The surface this antibody covers is a patchwork of helix, strand and loop, where tyrosines and other greasy side chains lie among glutamates and lysines. It belongs to a thermonuclease family protein from Neobacillus, and the sequence used may be just one domain of it. All structures and changes in binding described here come from calculation, not from experiment.

The target: MGIHAKTNDWRCDHRSIDAACVSSSTKPYTRKSSRSTDRCCAPQSRDVIQKNVDSNPSDQVPVSLVETIDGDTLKVKYNRKTEAVGYLLVDTPESKKPGMCVQPYAKEAYFRNKQLLEGGKVTIEFEKGRMRDSYGRLLAYVYVDGKSVQETLLQEGFARVAYIMYPPYKYLRLFKEEENQAKKRKVNVWSRPNYVIDRGFEGCEP

The starting antibody Fv: VH: QVQLQQSGAELMKPGASVKISCKATGYTFTSYYMEWVKQRPGHGLEWIGEIKPSDGKTNYNEKFKGKATFTADTSSNTAYMQLSSLTSEDSAVYYCARFKRYSLTAVFYWGQGTSVTVSS VL: DIKMTQSPSSMYASLGERVTITCKASQDIGFKLSWFQQKPGKSPKTLIYRAFILKDGVPSRFSGSGSGQDYSLTISSLEYEDMGIYYCLQYNSRTLTFGSGTKLEIK

Folding the sequences together gives this model.
């Protein structure tokens, strides 16, 4: 539904939390790593700058949606730059990787992600430590009107928990429990025997 | 630092109305809902309802429709609850609380409470 | 409305004892549950949100567990400062509902 949004609430402002969402056409897919061999982050010692005691502002930062890339990747305007964002802790099936078949549920995950992102105001939250992967993408938790996109994708069986490279992660236990519930109910990716495996998704659409 | 400062204790007669204030500091007032909660001795916590300060949208617990009315003043970052037609059943401590239910960081931050006593 | 059945209504426990308080929802609440502590004469304080996440500054002896309709708060080793009344809250529906509370006393 292509609707001209009313503009007053769409400015990026850490106090008002309203970001404009812009839908755009798909772009060629960028390769995504599925390695799972990484290990813990070094914990930060005490006496790091503890300037967060004045008020504890929301960790959610407004962004402007530029394009939905696939089920777990989008492009946004952040600090006046177009940035790719990879979803922390979740992985969805692939559809556009060169030389690879379309994996079952890849298109459904993409469309669901797109629907969610275009349904409201997009914000992101970073995990403590790393903000970017080795390809320069932002790594973030993604929200629409404050509701987590990662949770929705996990609950609806479009994603698996993945990319646990530098724990701890604030939401890891919650996401694993939500994944487990979708798995028990055999929804979507979990309805296919032996499809979700430790390293991703095993199979092709006919 | 999130702080919610409520108005002082009220001694009221049956049939009167009272208006309780809740002044917010330390966060963006329009980015969160303000919740209102009632606590009578021996009755635990009971949710009265909520208001979204940015547009004034309210959501009342059915039990309190007609009893409670919420307003918010974004120029002073203050939320208000008015209780009408007071009876002894309205004698309680009333809390405001900041909340944002669809966030992963959906955390209640509580005011200090306002005691309302209704006596003949 | 989603009803919350909290148990026990009160309990005595010894210092250092492991304490568990439970809340059962009348339907699946999808981990949308918070735990609060209220000491006499004070406002409630948030301990845990999203069923599992410890609010900053809350001691690590507090933990949450559960799924679906059944949730628990555990204190791994009871301390004197833990005395008070504990409440759960569900926020899966538009109407927020609290459990009836658990009064925790040290014998």
């Amino acid at each position: 539904m292509g609707i001209h949004a009313k503009t007053n609430d769409w400015r990026c402002d850490h106090r008002s939390i309203d970001a404009a969402c812009v839908s755009s056409s798909t772009k060629p897919y960028t390769r995504k790593s599925s390695r799972s061999t990484d290990r813990c982050c070094a914990p930060q010692s005490r006496d790091v700058i503890q300037k967060n005691v004045d008020s504890n502002p929301s960790d959610q930062v407004p962004v402007s949606l530029v394009e939905t890339i696939d089920g777990d990747t989008l492009k946004v305007k952040y600090n006046r730059k177009t940035e790719a964002v990879g979803y922390l802790l979740v992985d969805t099936p692939e559809s556009k990787k060169p030389g690879m078949c379309v994996q079952p549920y890849a298109k459904e995950a993409y469309f669901r992600n797109k629907q969610l992102l275009e349904g409201g105001k997009v914000t992101i939250e970073f995990e403590k430590g790393r903000m970017r992967d080795s390809y320069g993408r932002l790594l973030a938790y993604v929200y629409v009107d404050g509701k987590s996109v990662q949770e929705t994708l996990l609950q609806e069986g479009f994603a698996r928990v993945a990319y646990i490279m530098y724990p701890p992660y604030k939401y890891l236990r919650l996401f694993k429990e939500e994944e487990n519930q979708a798995k028990k109910r055999k929804v979507n990716v979990w309805s296919r025997p032996n499809y979700v495996i430790d390293r991703g998704f095993e199979g092709c659409e006919p | 630092q999130v702080q919610l400062q409520q108005s002082g204790a009220e001694l009221m007669k049956p049939g009167a109305s009272v208006k309780i204030s809740c002044k917010a500091t330390g966060y963006t007032f329009t980015s969160y809902y303000m919740e209102w909660v009632k606590q009578r001795p021996g009755h635990g916590l009971e949710w009265i309802g909520e208001i979204k300060p940015s547009d004034g949208k309210t959501n009342y617990n059915e039990k309190f429709k007609g009893k409670a009315t919420f307003t918010a003043d974004t120029s002073s970052n203050t939320a208000y609850m008015q209780l009408s037609s007071l009876t002894s059943e309205d004698s309680a401590v009333y809390y405001c609380a900041r909340f944002k239910r669809y966030s992963l960081t959906a955390v209640f931050y509580w005011g200090q409470g306002t005691s309302v006593t209704v006596s003949s | 409305d989603i009803k919350m059945t909290q148990s026990p209504s009160s309990m005595y426990a010894s210092l250092g004892e492991r304490v568990t308080i439970t809340c059962k929802a009348s339907q699946d609440i999808g981990f949308k549950l918070s735990w609060f502590q209220q000491k006499p004469g004070k406002s409630p304080k948030t301990l845990i949100y999203r069923a599992f996440i410890l609010k900053d500054g809350v001691p690590s002896r507090f933990s949450g567990s559960g799924s679906g309709q059944d949730y628990s708060l555990t204190i791994s080793s009871l301390e004197y400062e833990d005395m008070g009344i504990y409440y759960c809250l569900q926020y899966n529906s538009r109407t927020l509902t609290f459990g009836s509370g658990t009064k925790l006393e040290i014998k």

Binder residues are labelled HC for the heavy chain or LC for the light chain, and residues with neither label belong to the target. Numbering runs sequentially along each chain.

At the outset, HC L104 in CDR-H3 nestles against Y143, S148, E151, Y171 and F175. Nearby, HC Y102 lies on the loop from D145 to K147, and HC S103 hydrogen-bonds to Q60. LC F31 and LC F52 cover a helix running through R173, L174, E177, E178 and Q181, while LC I53 rests on Y171. LC R50 forms salt bridges with E151 and E178. Each step mutates the baseline, the best design so far, and is compared with it.

The first step changes Y to A at HC position 32 and L to D at HC position 104, and computed binding goes down. HC Y32, in CDR-H1, only grazes S58, and alanine makes no lasting contact. In a shifted pose, the aspartate gives up leucine's aromatic neighbors for a salt bridge to K147 and hydrogen bonds to the backbone of G146 and S148. It also sits near the like charge of E151. Lost hydrophobic packing and repulsion are plausible causes, though the two mutations are not separated. Neither is kept.

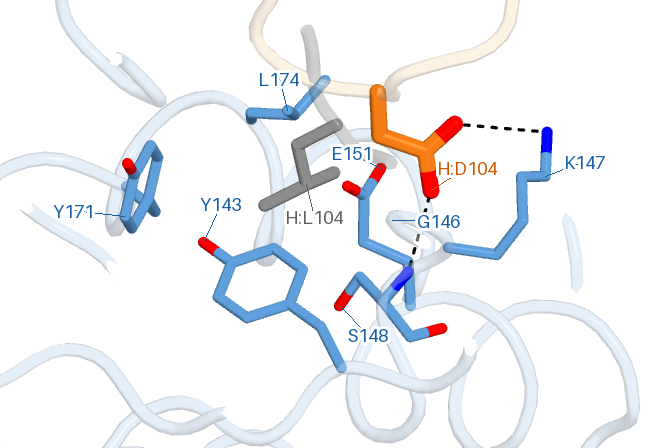
HC L104D near Y143, K147, E151 and Y171, with the old side chain in gray, the new one in orange and target residues in blue. Only one of the repeated predictions is pictured each time, with dashes for its possible hydrogen bonds; the description keeps to bonds found in a majority of the models.

Next comes S to N at HC position 31, which leaves predicted binding essentially unchanged. The pose moves, but neither side chain holds a contact with the target from this CDR-H1 position. The baseline keeps its serine.

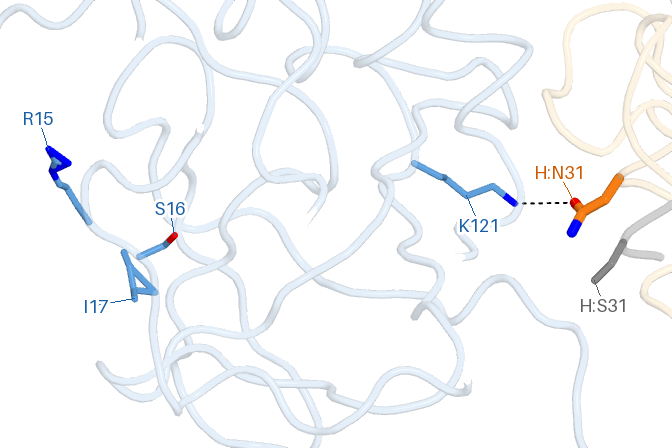
HC S31N, shown with target residues R15, S16, I17 and K121.

Changing T to I at HC position 28, also in CDR-H1, is favored by the calculation. Threonine has no stable partner, whereas isoleucine packs against V53, and LC I53 picks up a contact with K170. Swapping a hydroxyl for hydrocarbon suits a valine neighbor, which may explain the gain. HC I28 joins the baseline.

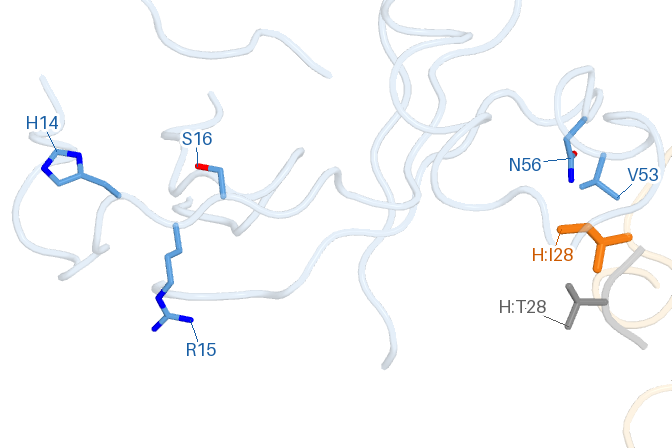
HC T28I, with V53, N56 and nearby target residues.

T to N at HC position 105, in CDR-H3, is predicted to stabilize the complex. Threonine brushes S58 and Y171, and asparagine adds only faint contacts with E125, Y143 and K170. The clearer change is next door: as the pose shifts, HC L104 gains packing on Y141 and a backbone hydrogen bond to Y143. The benefit may therefore be indirect, with a small polar residue letting the loop seat its leucine better. This mutation is carried forward too.

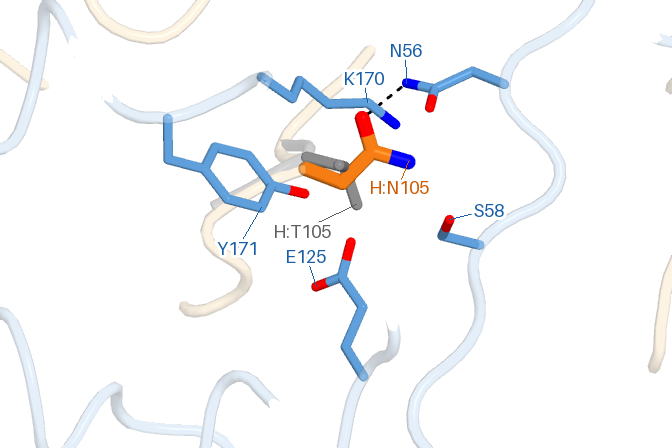
HC T105N near S58, E125, K170 and Y171, with the old binder laid onto the new pose.

The following step combines N to I at HC position 105 with Y to F at HC position 109, and computed binding drops sharply. Position 109 in CDR-H3 has no steady contact either way. The isoleucine packs on Q60 and Y171, but the pose moves, and HC L104 loses Y141, F175 and its backbone hydrogen bond to Y143. A bulkier, branched neighbor may unseat the leucine, although a contribution from position 109 cannot be excluded. Both mutations are dropped.

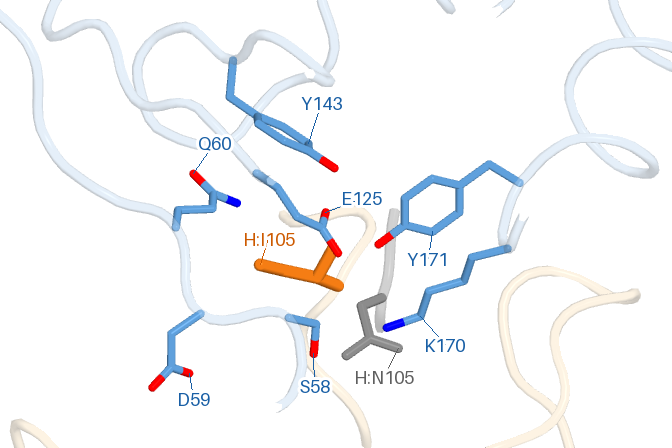
HC N105I, with target residues including S58, Q60, Y143 and Y171.

D to N at HC position 55, together with Y to F at HC position 102, is predicted to be harmless but no real help. Position 55 in CDR-H2 stays out of contact. HC Y102 by now only skims G146, K147 and S148, while phenylalanine packs on K147. A ring can lie against a lysine's hydrocarbon stem without needing a hydroxyl. The baseline stands.

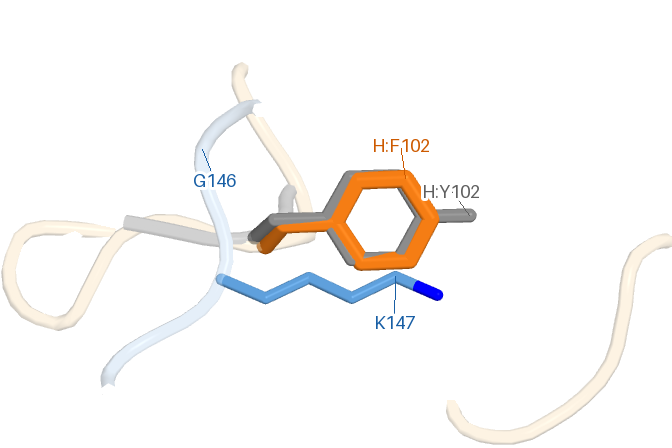
HC Y102F beside target residues G146 and K147.

S to N at HC position 31 returns on the updated baseline, and the calculation again shows no clear preference. The pose shifts, and asparagine just reaches S58, where serine has no regular contact. So light a touch apparently counts for little, and serine stays.

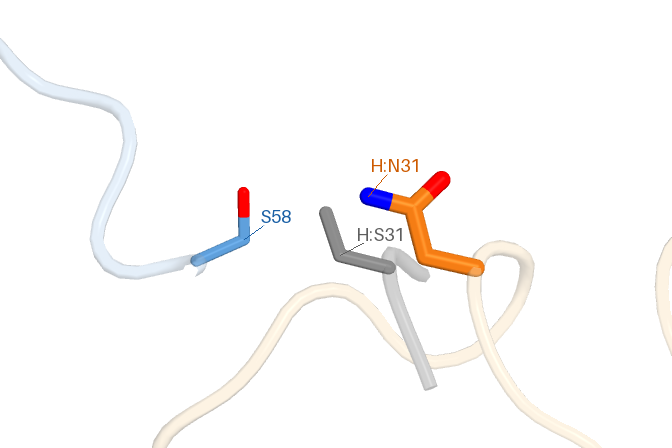
HC S31N beside target residue S58.

With V to L at HC position 107, predicted binding is reduced. Neither residue makes steady contact with the target, so the contacts do not explain the result. An effect on the shape of CDR-H3 is possible, but that is a guess. Valine is retained.

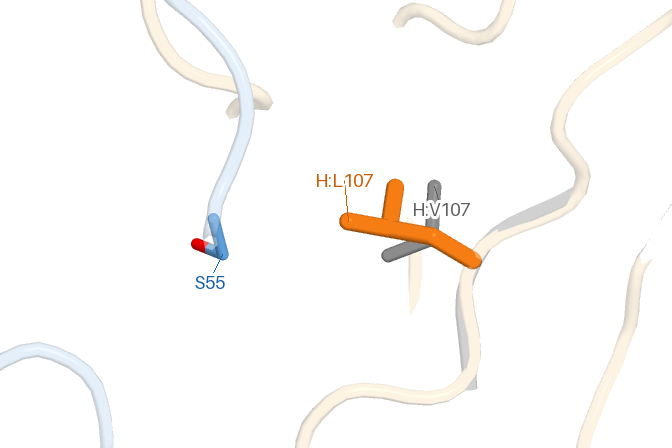
HC V107L with target residue S55, the old binder laid onto the new pose.

Pairing Y to R at HC position 32 with F to Y at LC position 31 is disfavored by the calculation. In this baseline HC Y32 both packs on D59 and hydrogen-bonds to it, and arginine replaces that with a salt bridge. In CDR-L1, the new tyrosine keeps phenylalanine's contacts with L174, E177 and E178 but loses Q181. HC Y102 gains packing on G146. An exposed salt bridge may not repay the loss of a ring, or the added hydroxyl may fit the helix poorly. The step cannot tell these apart, and neither mutation is adopted.

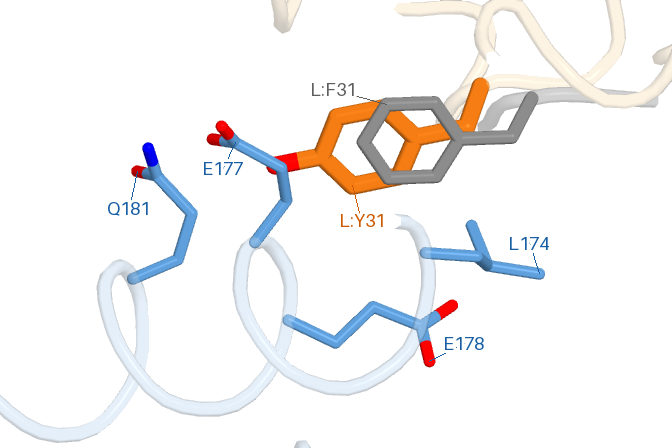
LC F31Y against target residues L174, E177, E178 and Q181.

On its own, Y to F at HC position 102 leaves computed binding about where it was. The pose shifts, and light contact with the loop once more becomes packing on K147. The hydroxyl appears dispensable, but removing it earns nothing, so the baseline keeps tyrosine.

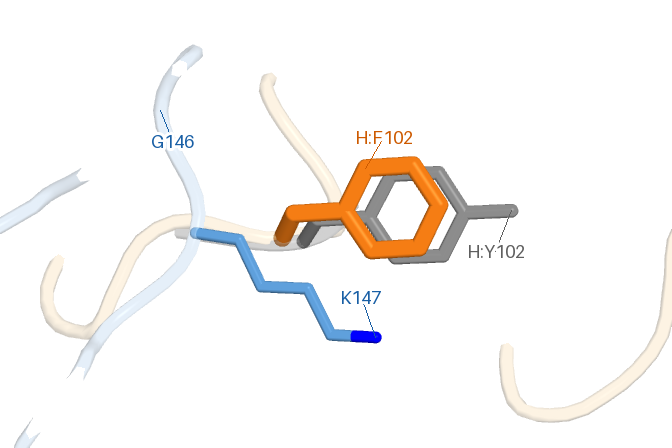
HC Y102F near G146 and K147, with the old binder laid onto the new pose.

L to I at HC position 104 is predicted to be harmful. Isoleucine still packs on Y143, E151, Y171 and F175 and adds L174, but it loses Y141, S148 and the backbone hydrogen bond to Y143. New hydrogen bonds from HC N105 to K170 and Y171 do not make up the difference. Since the two isomers are similarly greasy, shape is the likely issue: isoleucine branches closer to the backbone. Leucine stays.

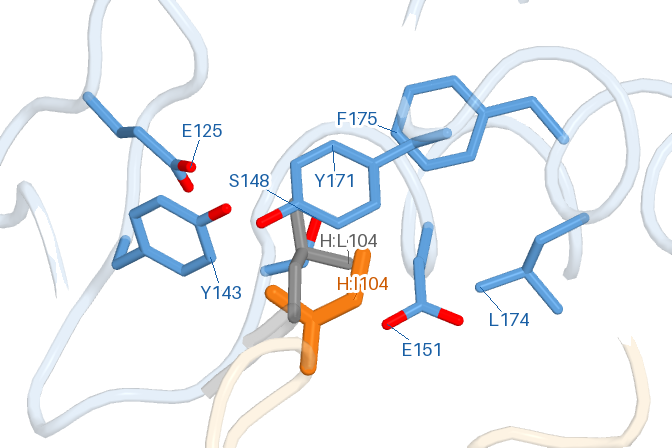
HC L104I among target residues including Y143, S148, E151, Y171, L174 and F175.

Another step makes I to K at HC position 28 and Y to W at LC position 49, and the pair is predicted to destabilize the complex severely. HC I28 no longer has a steady contact in this baseline, and lysine finds none. LC Y49, a framework residue, only grazes K170, while tryptophan packs on K170 and Y171. The pose shifts, however, and HC L104 loses its backbone hydrogen bond to Y143. The larger ring is a suspect, though this step alone cannot establish that. Both mutations are discarded.

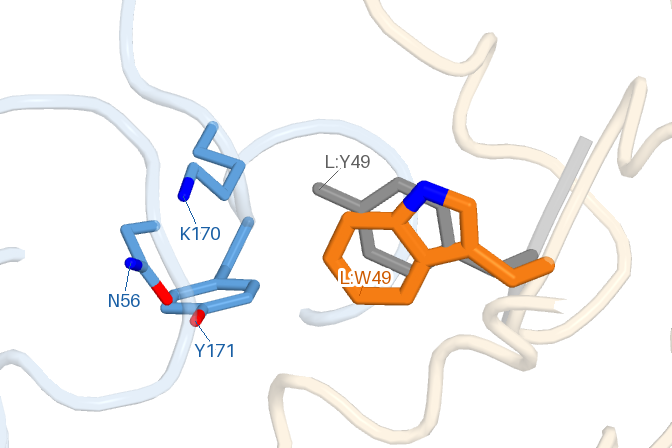
LC Y49W with target residues N56, K170 and Y171.

When K to Y at LC position 32 is combined with Y to H at LC position 91, computed binding goes up. In CDR-L1, the lysine has no lasting contact and the tyrosine lightly touches E151. Position 91 in CDR-L3 stays out of contact with either residue. Such small changes do not account for the gain, and neither mutation can be credited alone. Both enter the baseline.

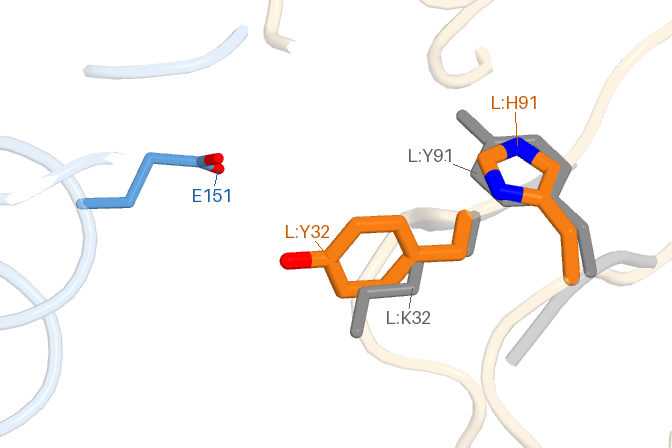
LC K32Y and LC Y91H, shown with target residue E151.

Y to W at LC position 49, now by itself, is strongly disfavored by the calculation. Tryptophan again trades a faint touch on K170 for packing on K170 and Y171. The pose again moves, HC L104 loses its backbone hydrogen bond to Y143, and LC I53 loses K170. This mutation is thus enough for a large predicted loss, probably because the bigger ring wedges the binder out of position. Tyrosine is retained.

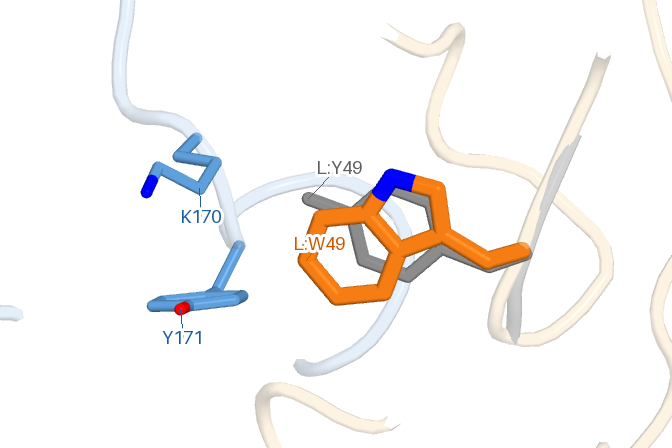
LC Y49W near K170 and Y171, with the old binder laid onto the new pose.

The best design overall carries HC T28I, HC T105N, LC K32Y and LC Y91H. Its predicted binding is much better than at the start, and its interface is modelled with confidence.

The final sequence: VH: QVQLQQSGAELMKPGASVKISCKATGYIFTSYYMEWVKQRPGHGLEWIGEIKPSDGKTNYNEKFKGKATFTADTSSNTAYMQLSSLTSEDSAVYYCARFKRYSLNAVFYWGQGTSVTVSS VL: DIKMTQSPSSMYASLGERVTITCKASQDIGFYLSWFQQKPGKSPKTLIYRAFILKDGVPSRFSGSGSGQDYSLTISSLEYEDMGIYYCLQHNSRTLTFGSGTKLEIK

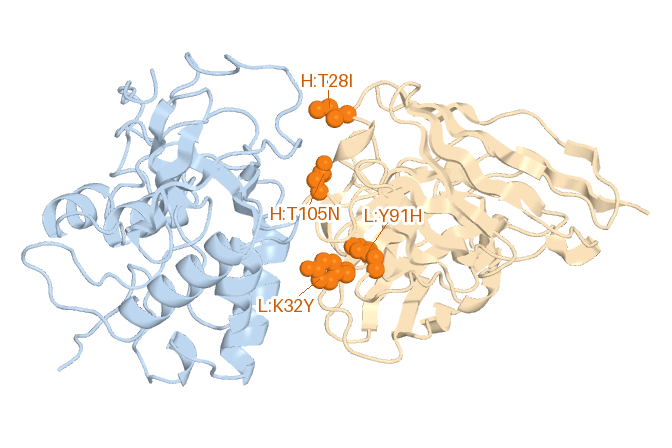
The whole final complex, with the target in pale blue, the binder in pale orange and side chains that differ from the start as orange spheres.

What the predictions favor on this target is, above all, a well-seated leucine at HC 104, packed among Y141, Y143, S148, E151, Y171 and F175 and hydrogen-bonded through its backbone to Y143. Beside it they favor asparagine at HC 105, against S58 and Y171, and accept either tyrosine or phenylalanine at HC 102, over K147. HC Y32 supplies a hydrogen bond to D59. Isoleucine is preferred to threonine at HC 28, though its contact does not persist, and LC Y32 and LC H91 are favored as a pair.

On the light chain, the modelled interface rests on aromatic rings at LC 31 and LC 52 against the helix around L174, a positive charge at LC 50 for E151 and E178, and a hydrophobic side chain at LC 53 on K170 and Y171. The backbone of LC G64 adds a hydrogen bond to R173. Of these positions only LC 31 is varied here, so their roles are read from the structure.

The predictions argue against tryptophan at LC 49, isoleucine at HC 104 and leucine at HC 107. With less certainty, because these mutations come in pairs, they also discourage aspartate at HC 104, isoleucine at HC 105, tyrosine at LC 31 and giving up the ring at HC 32. Throughout, extra contact is predicted to be a poor trade when it disturbs the way the residue at HC 104 sits.